Shaping a minibinder against the LexA repressor

A methionine on a strand of the target sits among the greasy side chains of this site, flanked by loops carrying glycines and acidic residues. The target is LexA from Actinomycetes, a repressor of the bacterial DNA damage response, and the binder is a helical protein of 88 residues. All structures and changes in binding here come from computation, with nothing measured at the bench.

Target sequence: MTSPDPNLLPKRTQQVLQALSQAIEATGYPPSLRELGKEVGLRSPSSIKHQLDLLEEAGFITRRSSRPRAIEVVGRAKPEKKTGLVPVPVASSEGGTATSVPLVGKIAAGAPITAEQHVEDVYTLPQELTGRGELFMLQVQGESMVDAAICDGDFVVVRVQPDAEEGQIVAALVDGEATVKVLSRKDGHQWLLPRNENYAPIPGDEATIMGRVVTVMRSL

Starting binder: SREYERFKEFIRTPELNEFLKELAEKDPSAFIDIFDGIMIMRDLKDDPEEFREERRKYAEEFRRAKENLDLSESAKRAVDIFAGLENQ

The predicted pose of the binder on its target:
Amino acid sequence: MTSPDPNLLPKRTQQVLQALSQAIEATGYPPSLRELGKEVGLRSPSSIKHQLDLLEEAGFITRRSSRPRAIEVVGRAKPEKKTGLVPVPVASSEGGTATSVPLVGKIAAGAPITAEQHVEDVYTLPQELTGRGELFMLQVQGESMVDAAICDGDFVVVRVQPDAEEGQIVAALVDGEATVKVLSRKDGHQWLLPRNENYAPIPGDEATIMGRVVTVMRSL
Amino acid sequence: SREYERFKEFIRTPELNEFLKELAEKDPSAFIDIFDGIMIMRDLKDDPEEFREERRKYAEEFRRAKENLDLSESAKRAVDIFAGLENQ
């Protein structure tokens, strides 16, 4: 039986196939769509899904479920190791596992948006600082959280989760705008509390909790 | 554009809020993708051609979520509302 020839694919599609194969080889699991896009510089999830559809139509992958990590590369038995001595991975002097975290909702200021201009939207961060999970970043605007040491221009890393505990710092969607506040629950109601006495609490019963803030980063 | 203004109304709907909550619980990776798309499209007020292109791409993401996840009826309506923005 004849395996499909990857050299017949468009170059971007070849890059996606290569990144997918490398991720499976490195971790034993297929990456999420977001992780795959980070590797190839495609910011738009729809662009990644389009590339995966092309790969599937051409016979290079199969997708078995609704789970984001249920992609299999056709024609591979499983990742292979080099023969001979197994290299011991030498941890870099930085240590640990890195994770790629997309900066959400930012279009580069002053530049027309093309699919190929999104390569700068992803940050590689140490997993020791962010923890595990599905992560994204927001850039903070304004001063409402300064008493929690979250300042204008800071980046926050958010772990996606549908809920949080009293007192945790969350990212939430209120009237179509993302905001970072402290979750408060009292007497059956939610509130989104600033950490700045000059700002008022926001009623949170209609807010969408996007996740819990796990990391703050600031460029000086 | 008129399509953009209907999008602005859509992002304030309880249907979208419910859809996003269920995504965050059931498929966090899809949540990130769709939320990012919403925020990108919000910033395309002055570029209606790019807005339409992004909306078409993300309509497929919304549809896949509806097909692949056990969503509430309110969340399913959000998918239908989003798909219908182009038709007017």
């Amino acid at each position: 039986m004849t395996s499909p020839d990857p050299n017949l694919l468009p170059k971007r599609t070849q890059q996606v196939l290569q990144a997918l194969s490398q991720a499976i080889e490195a971790t034993g699991y297929p990456p999420s769509l977001r992780e795959l896009g980070k590797e190839v510089g495609l910011r738009s999830p729809s662009s990644i899904k389009h590339q995966l559809d092309l790969l599937e139509e051409a016979g290079f992958i199969t997708r078995r479920s609704s789970r984001p990590r249920a992609i299999e590369v056709v024609g591979r038995a499983k990742p292979e190791k080099k023969t001979g001595l197994v290299p011991v991975p030498v941890a870099s002097s930085e240590g640990g596992t890195a994770t790629s975290v997309p900066l959400v909702g930012k279009i580069a200021a002053g530049a027309p948006i093309t699919a190929e201009q999104h390569v700068e939207d992803v940050y590689t961060l140490p997993q020791e600082l962010t923890g595990r999970g599905e992560l994204f970043m927001l850039q903070v605007q304004g001063e409402s959280m300064v008493d929690a040491a979250i300042c204008d221009g800071d980046f926050v890393v958010v772990r996606v989760q549908p809920d949080a505990e009293e007192g945790q710092i969350v990212a939430a969607l209120v009237d179509g705008e993302a905001t970072v506040k402290v979750l408060s629950r009292k007497d059956g109601h939610q509130w989104l509390l600033p950490r700045n006495e000059n700002y008022a609490p926001i009623p949170g019963d209609e807010a969408t909790i996007m996740g819990r803030v796990v990391t703050v980063m600031r460029s000086l | 554009s008129r399509e953009y203004e209907r999008f602005k109304e859509f992002i304030r709907t309880p249907e979208l809020n419910e859809f996003l909550k269920e995504l965050a619980e059931k498929d966090p990776s899809a949540f990130i993708d769709i939320f990012d798309g919403i925020m990108i499209m919000r910033d395309l007020k002055d570029d209606p051609e790019e807005f339409r292109e992004e909306r078409r791409k993300y309509a497929e993401e919304f549809r896949r979520a509806k097909e692949n996840l056990d969503l509430s009826e309110s969340a399913k309506r959000a998918v239908d509302i989003f798909a219908g923005l182009e038709n007017q």

That methionine is the target's M210, and the binder's helix 3 initially lies across it and the target's V104, F136 and V160. Each design mutates the template, meaning the best binder so far, and is compared with it.

Q: Binder L20 in helix 2 grazes the target's L173 and T208, while F31 in helix 3 rests on the target's V160 and M210. What do L20F and F31Y do?

A: Computed binding goes down sharply, and the template stays. No reliable pose emerges. The extra bulk may crowd this patch, or the tyrosine hydroxyl may be costly to bury, but the two mutations cannot be separated.

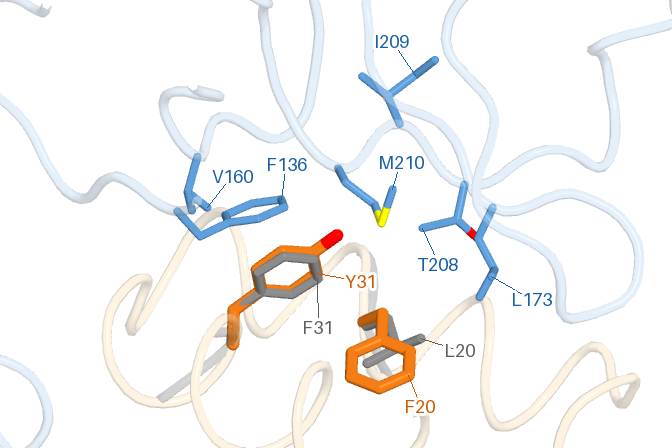
L20F and F31Y laid onto the template's pose near target V160, L173, T208 and M210, with old side chains gray, new ones orange and target residues blue. Dashes in these pictures mark polar contacts in a single prediction; a bond that most other predictions lack is treated as absent in the text.

Q: Binder R42 in helix 3 hydrogen-bonds to the backbone of target G176 and forms a salt bridge with target E177. K57 in helix 4 has no lasting target contact. How does R42K with K57S fare?

A: The pair is predicted to diminish binding greatly and is dropped. Its placement is uncertain. Lysine keeps the charge but lacks arginine's broad hydrogen-bonding head, which may be needed to hold both partners. K57S could also contribute.

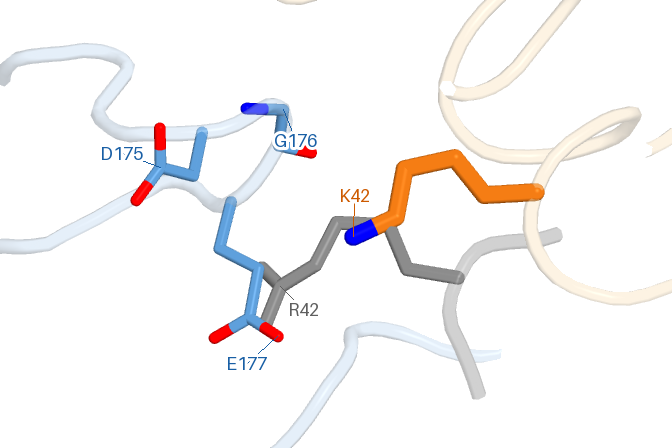
R42K beside target D175, G176 and E177.

Q: In binder helix 3, D33 has no steady contact and D43 brushes target G105. What follows from D33I and D43R?

A: Computed binding goes up, and this becomes the template. I33 still has no steady partner, and R43 only skims target G105 and K106. The pose shifts, however: binder S29 gains a hydrogen bond to target E134, and binder M39 leaves target G105. Shedding two negative charges may suit a site with several acidic residues, though neither mutation can claim the gain alone.

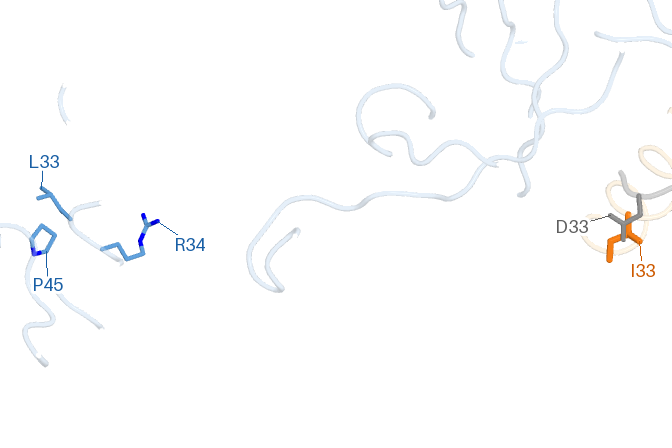
D33I with the target's L33, R34 and P45.

Q: Also in helix 3, binder P28 lies against target E134 and V160, and binder M39 now touches target V104. What about P28Q and M39K?

A: Computed binding drops steeply, so the template stands. The model cannot place this binder with confidence. Losing proline's compact ring or bringing a charge up to a valine could each be responsible.

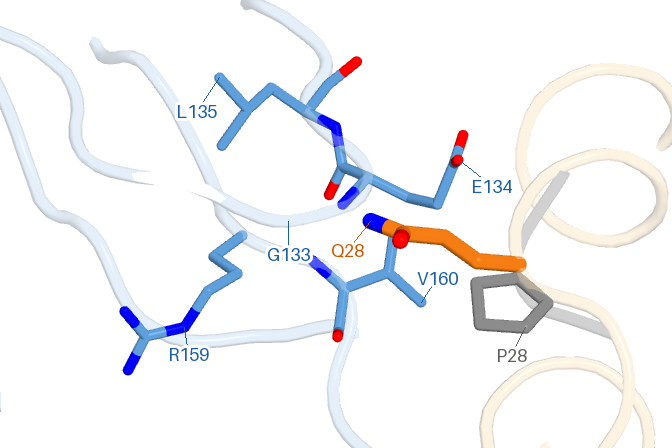
P28Q laid onto the template's pose near target E134, L135 and V160.

Q: Binder R12 in helix 1 leans on target D175, and K21 in helix 2 lightly touches target P162 and T208. What happens with R12H and K21W?

A: Together they are predicted to diminish binding severely, and neither is kept. There is no dependable pose to inspect. Histidine is shorter than arginine and mostly uncharged, and tryptophan is bulky, but this design cannot show which matters.

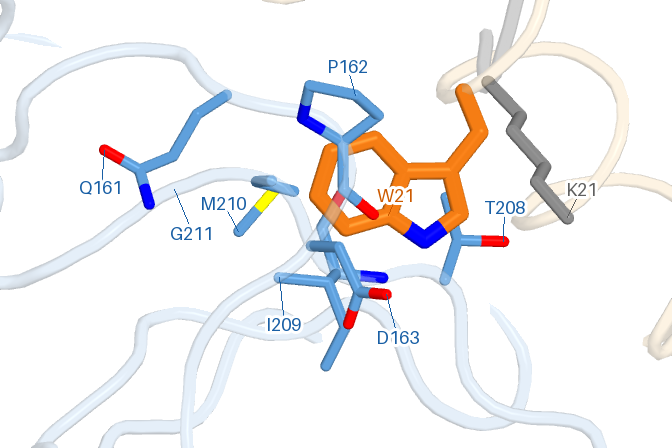
K21W laid onto the template's pose near target P162, T208 and M210.

Q: Binder M39 sits against target V104. What does M39Q do by itself?

A: Computed binding is about level, and the template keeps methionine. The pose shifts, and Q39 hydrogen-bonds to the backbone of target G176. A polar contact seems to make up for a greasy one, suggesting some tolerance for long, neutral side chains.

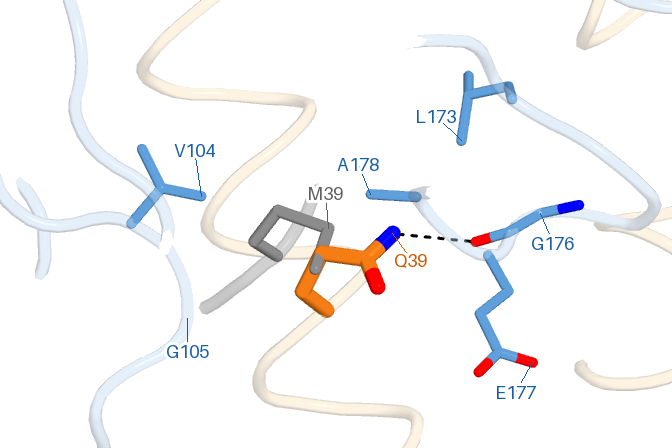
M39Q among target V104, G176 and A178.

Q: Binder R12 rests on target D175. What is the effect of R12H alone?

A: Computed binding goes far down, and R12 stays. Again no trustworthy pose forms. This mutation could account for the earlier loss with K21W, leaving tryptophan unjudged. Arginine's reach and charge plausibly suit the aspartate, but the contacts do not explain so large a drop.

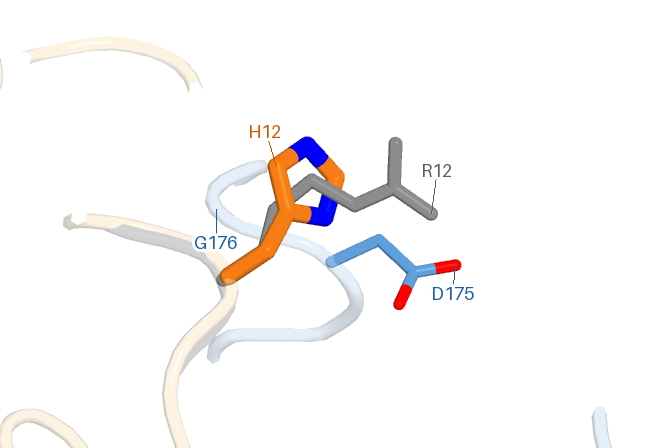
R12H laid onto the template's pose beside target D175 and G176.

Q: Binder E25 in helix 2 meets target P162, and binder M39 meets target V104. How do E25L and M39G turn out?

A: A large fall in binding is predicted, leaving the template unchanged. The pose is unreliable. Glycine removes the side chain and tends to loosen helices, which could explain the contrast with glutamine, although E25L may share the blame.

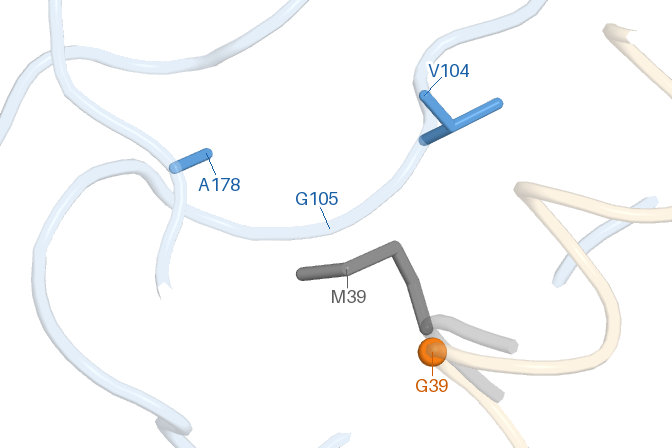
M39G near target V104, G105 and A178.

Q: Binder N17 in helix 2 hydrogen-bonds to target T208. What comes of N17R?

A: It is predicted to boost binding and joins the template. R17 lies along target E206 and hydrogen-bonds to its backbone. The longer side chain probably helps by reaching this acidic loop, where its charge should also be welcome.

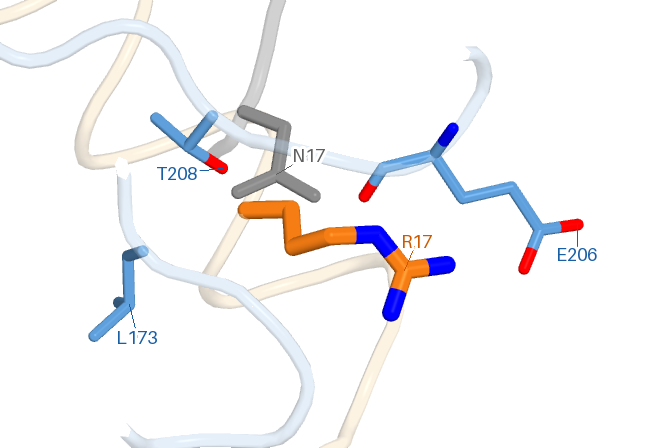
N17R near target L173, E206 and T208.

Q: Binder R42 holds target G176 and E177, and binder R43 now hydrogen-bonds to the backbone of target G105. What do R42I and R43T do?

A: Computed binding goes down heavily, so both arginines remain. I42 just reaches target G176, and T43 just reaches target I107. Binder E50 picks up a contact with the target's own R43, but the mutated positions lose their hydrogen bonds and salt bridge. Short, branched side chains apparently cannot replace those links, though each mutation's share is unknown.

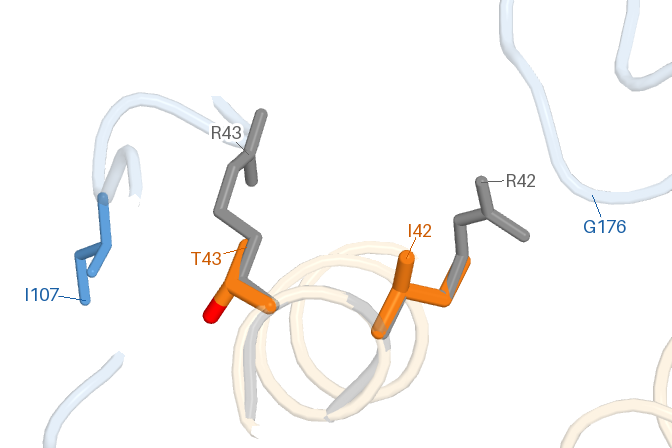
R42I and R43T near target I107 and G176, with the old binder laid onto the new pose.

Q: Binder L44, in a loop, grazes target I107, while E50 in helix 4 has no steady contact. What is the result of L44K and E50Q?

A: They are predicted to diminish binding and are set aside. Neither new residue settles against the target. Leucine may suit the greasy isoleucine better than lysine does, but so light a contact is a thin explanation.

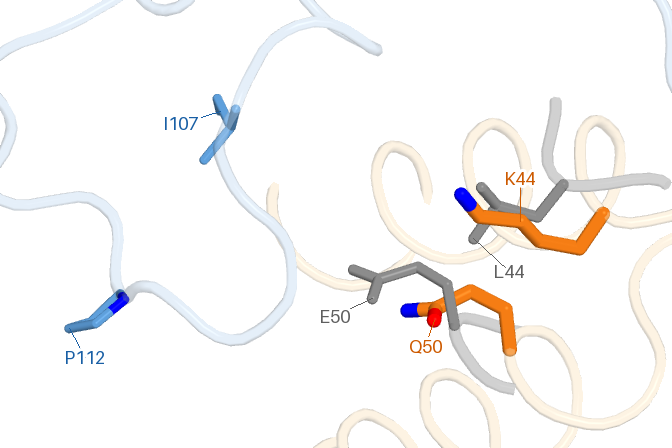
L44K and E50Q near target I107 and P112.

Q: Binder R12 now forms a salt bridge with target D175, and S29 in helix 3 hydrogen-bonds to target E134. What about R12E with S29T?

A: Computed binding goes down, and the template holds. T29 preserves its hydrogen bond, and binder F35 gains contact with target L138, but E12 puts a negative charge against target D175. Repulsion is the likely cost. Still, histidine did more harm in an earlier template, so charge is probably only part of the story.

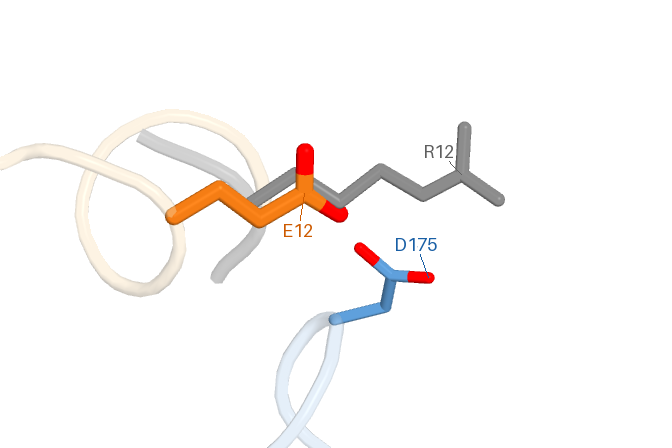
R12E beside target D175.

Q: Binder E54 in helix 4 has no regular target partner. What does E54I change?

A: Computed binding hardly moves, and E54 is retained. I54 finds no partner either, so its greasy surface presumably has nothing to cover in this pose.

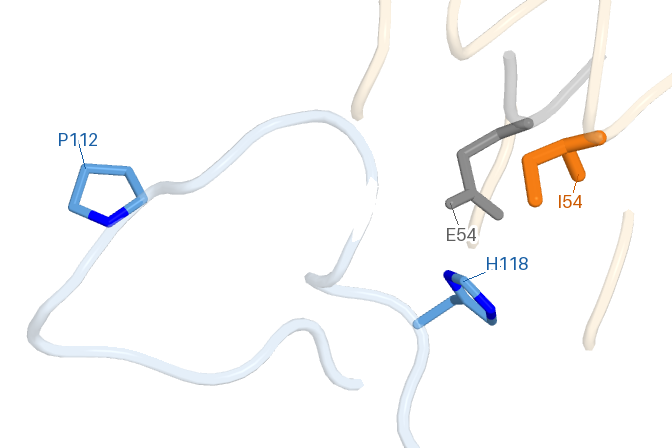
E54I near target P112 and H118.

Q: Binder K21 skims target P162. Binder D36 in helix 3 touches target V104 and hydrogen-bonds to the backbone of target G105. How do K21R and D36A fare?

A: The pair is predicted to boost binding, and both enter the template. R21 lightly touches target P162 and T208, and A36 does the same to target V104 and I107. Removing a charge beside greasy residues may outweigh the lost hydrogen bond, but K21R could be helping too.

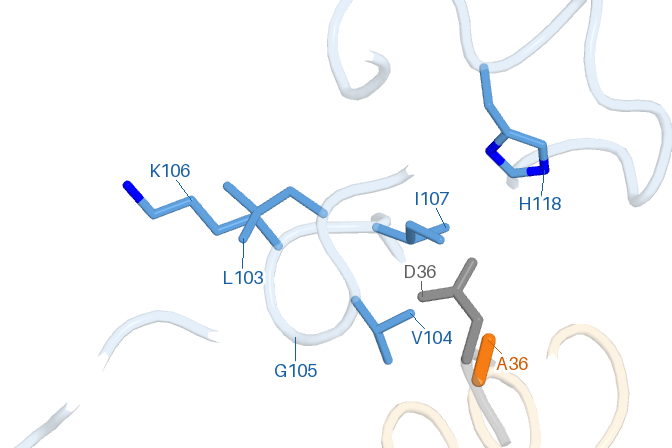
D36A near target V104, G105 and I107.

Q: Binder F35 in helix 3 contacts target V104, F136, L138 and M210. What happens with F35I?

A: Computed binding goes up, and the mutation is kept. Of those partners, I35 retains only M210, so its own contacts do not explain the gain. A smaller hydrophobic side chain may let the rest of the binder settle more closely.

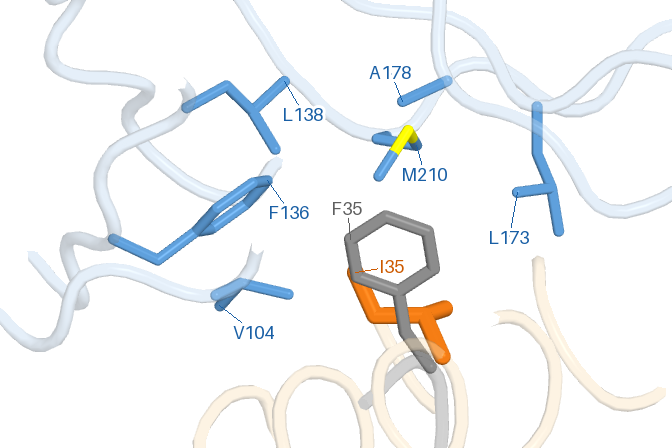
F35I among target V104, F136, L138 and M210.

This is the best design overall. It carries N17R, K21R, D33I, F35I, D36A and D43R, with a confidently modelled interface and far better predicted binding than the start.

Final binder: SREYERFKEFIRTPELREFLRELAEKDPSAFIIIIAGIMIMRRLKDDPEEFREERRKYAEEFRRAKENLDLSESAKRAVDIFAGLENQ

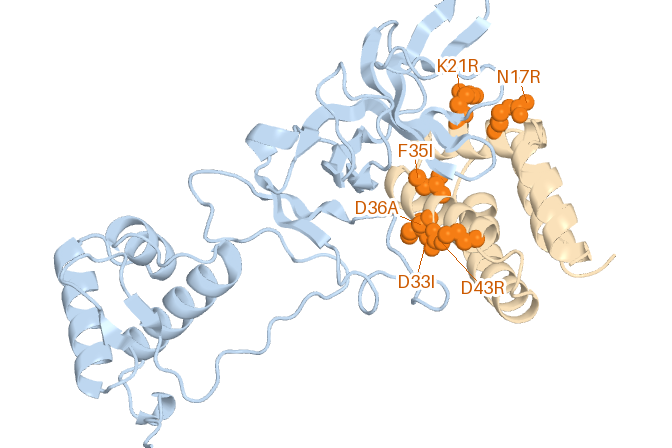
The final complex, with the target pale blue, the binder pale orange and side chains that differ from the start as orange spheres.

For this target, the predictions favor a hydrophobic face on helix 3. Binder P28, F31, I32 and I35 cover target F136, V160 and M210, with isoleucine preferred over phenylalanine at 35. Binder M39 reaches target V104, L173 and A178, and glutamine was tolerated there earlier. In the final model, binder I40, L44, E50 and E54 also gather around target A109, while binder I33, K57, Y58 and E61 meet target I113, though these contacts are not individually tested in that pose.

Around this core, the predictions favor long hydrogen-bond donors: binder R17 at target E206, R42 at target D175 to E177, and R43 at the backbone of target I107. Binder S29 supplies a small hydroxyl for target E134. Arginine is also preferred at binder position 12, although it has no steady contact in the final model.

The clearest thing to avoid is histidine at binder position 12. Paired mutations also argue, less firmly, against acids at binder positions 12, 33, 36 and 43, replacing the arginines at 42 and 43, enlarging 20 and 31, and putting lysine or glycine at 39.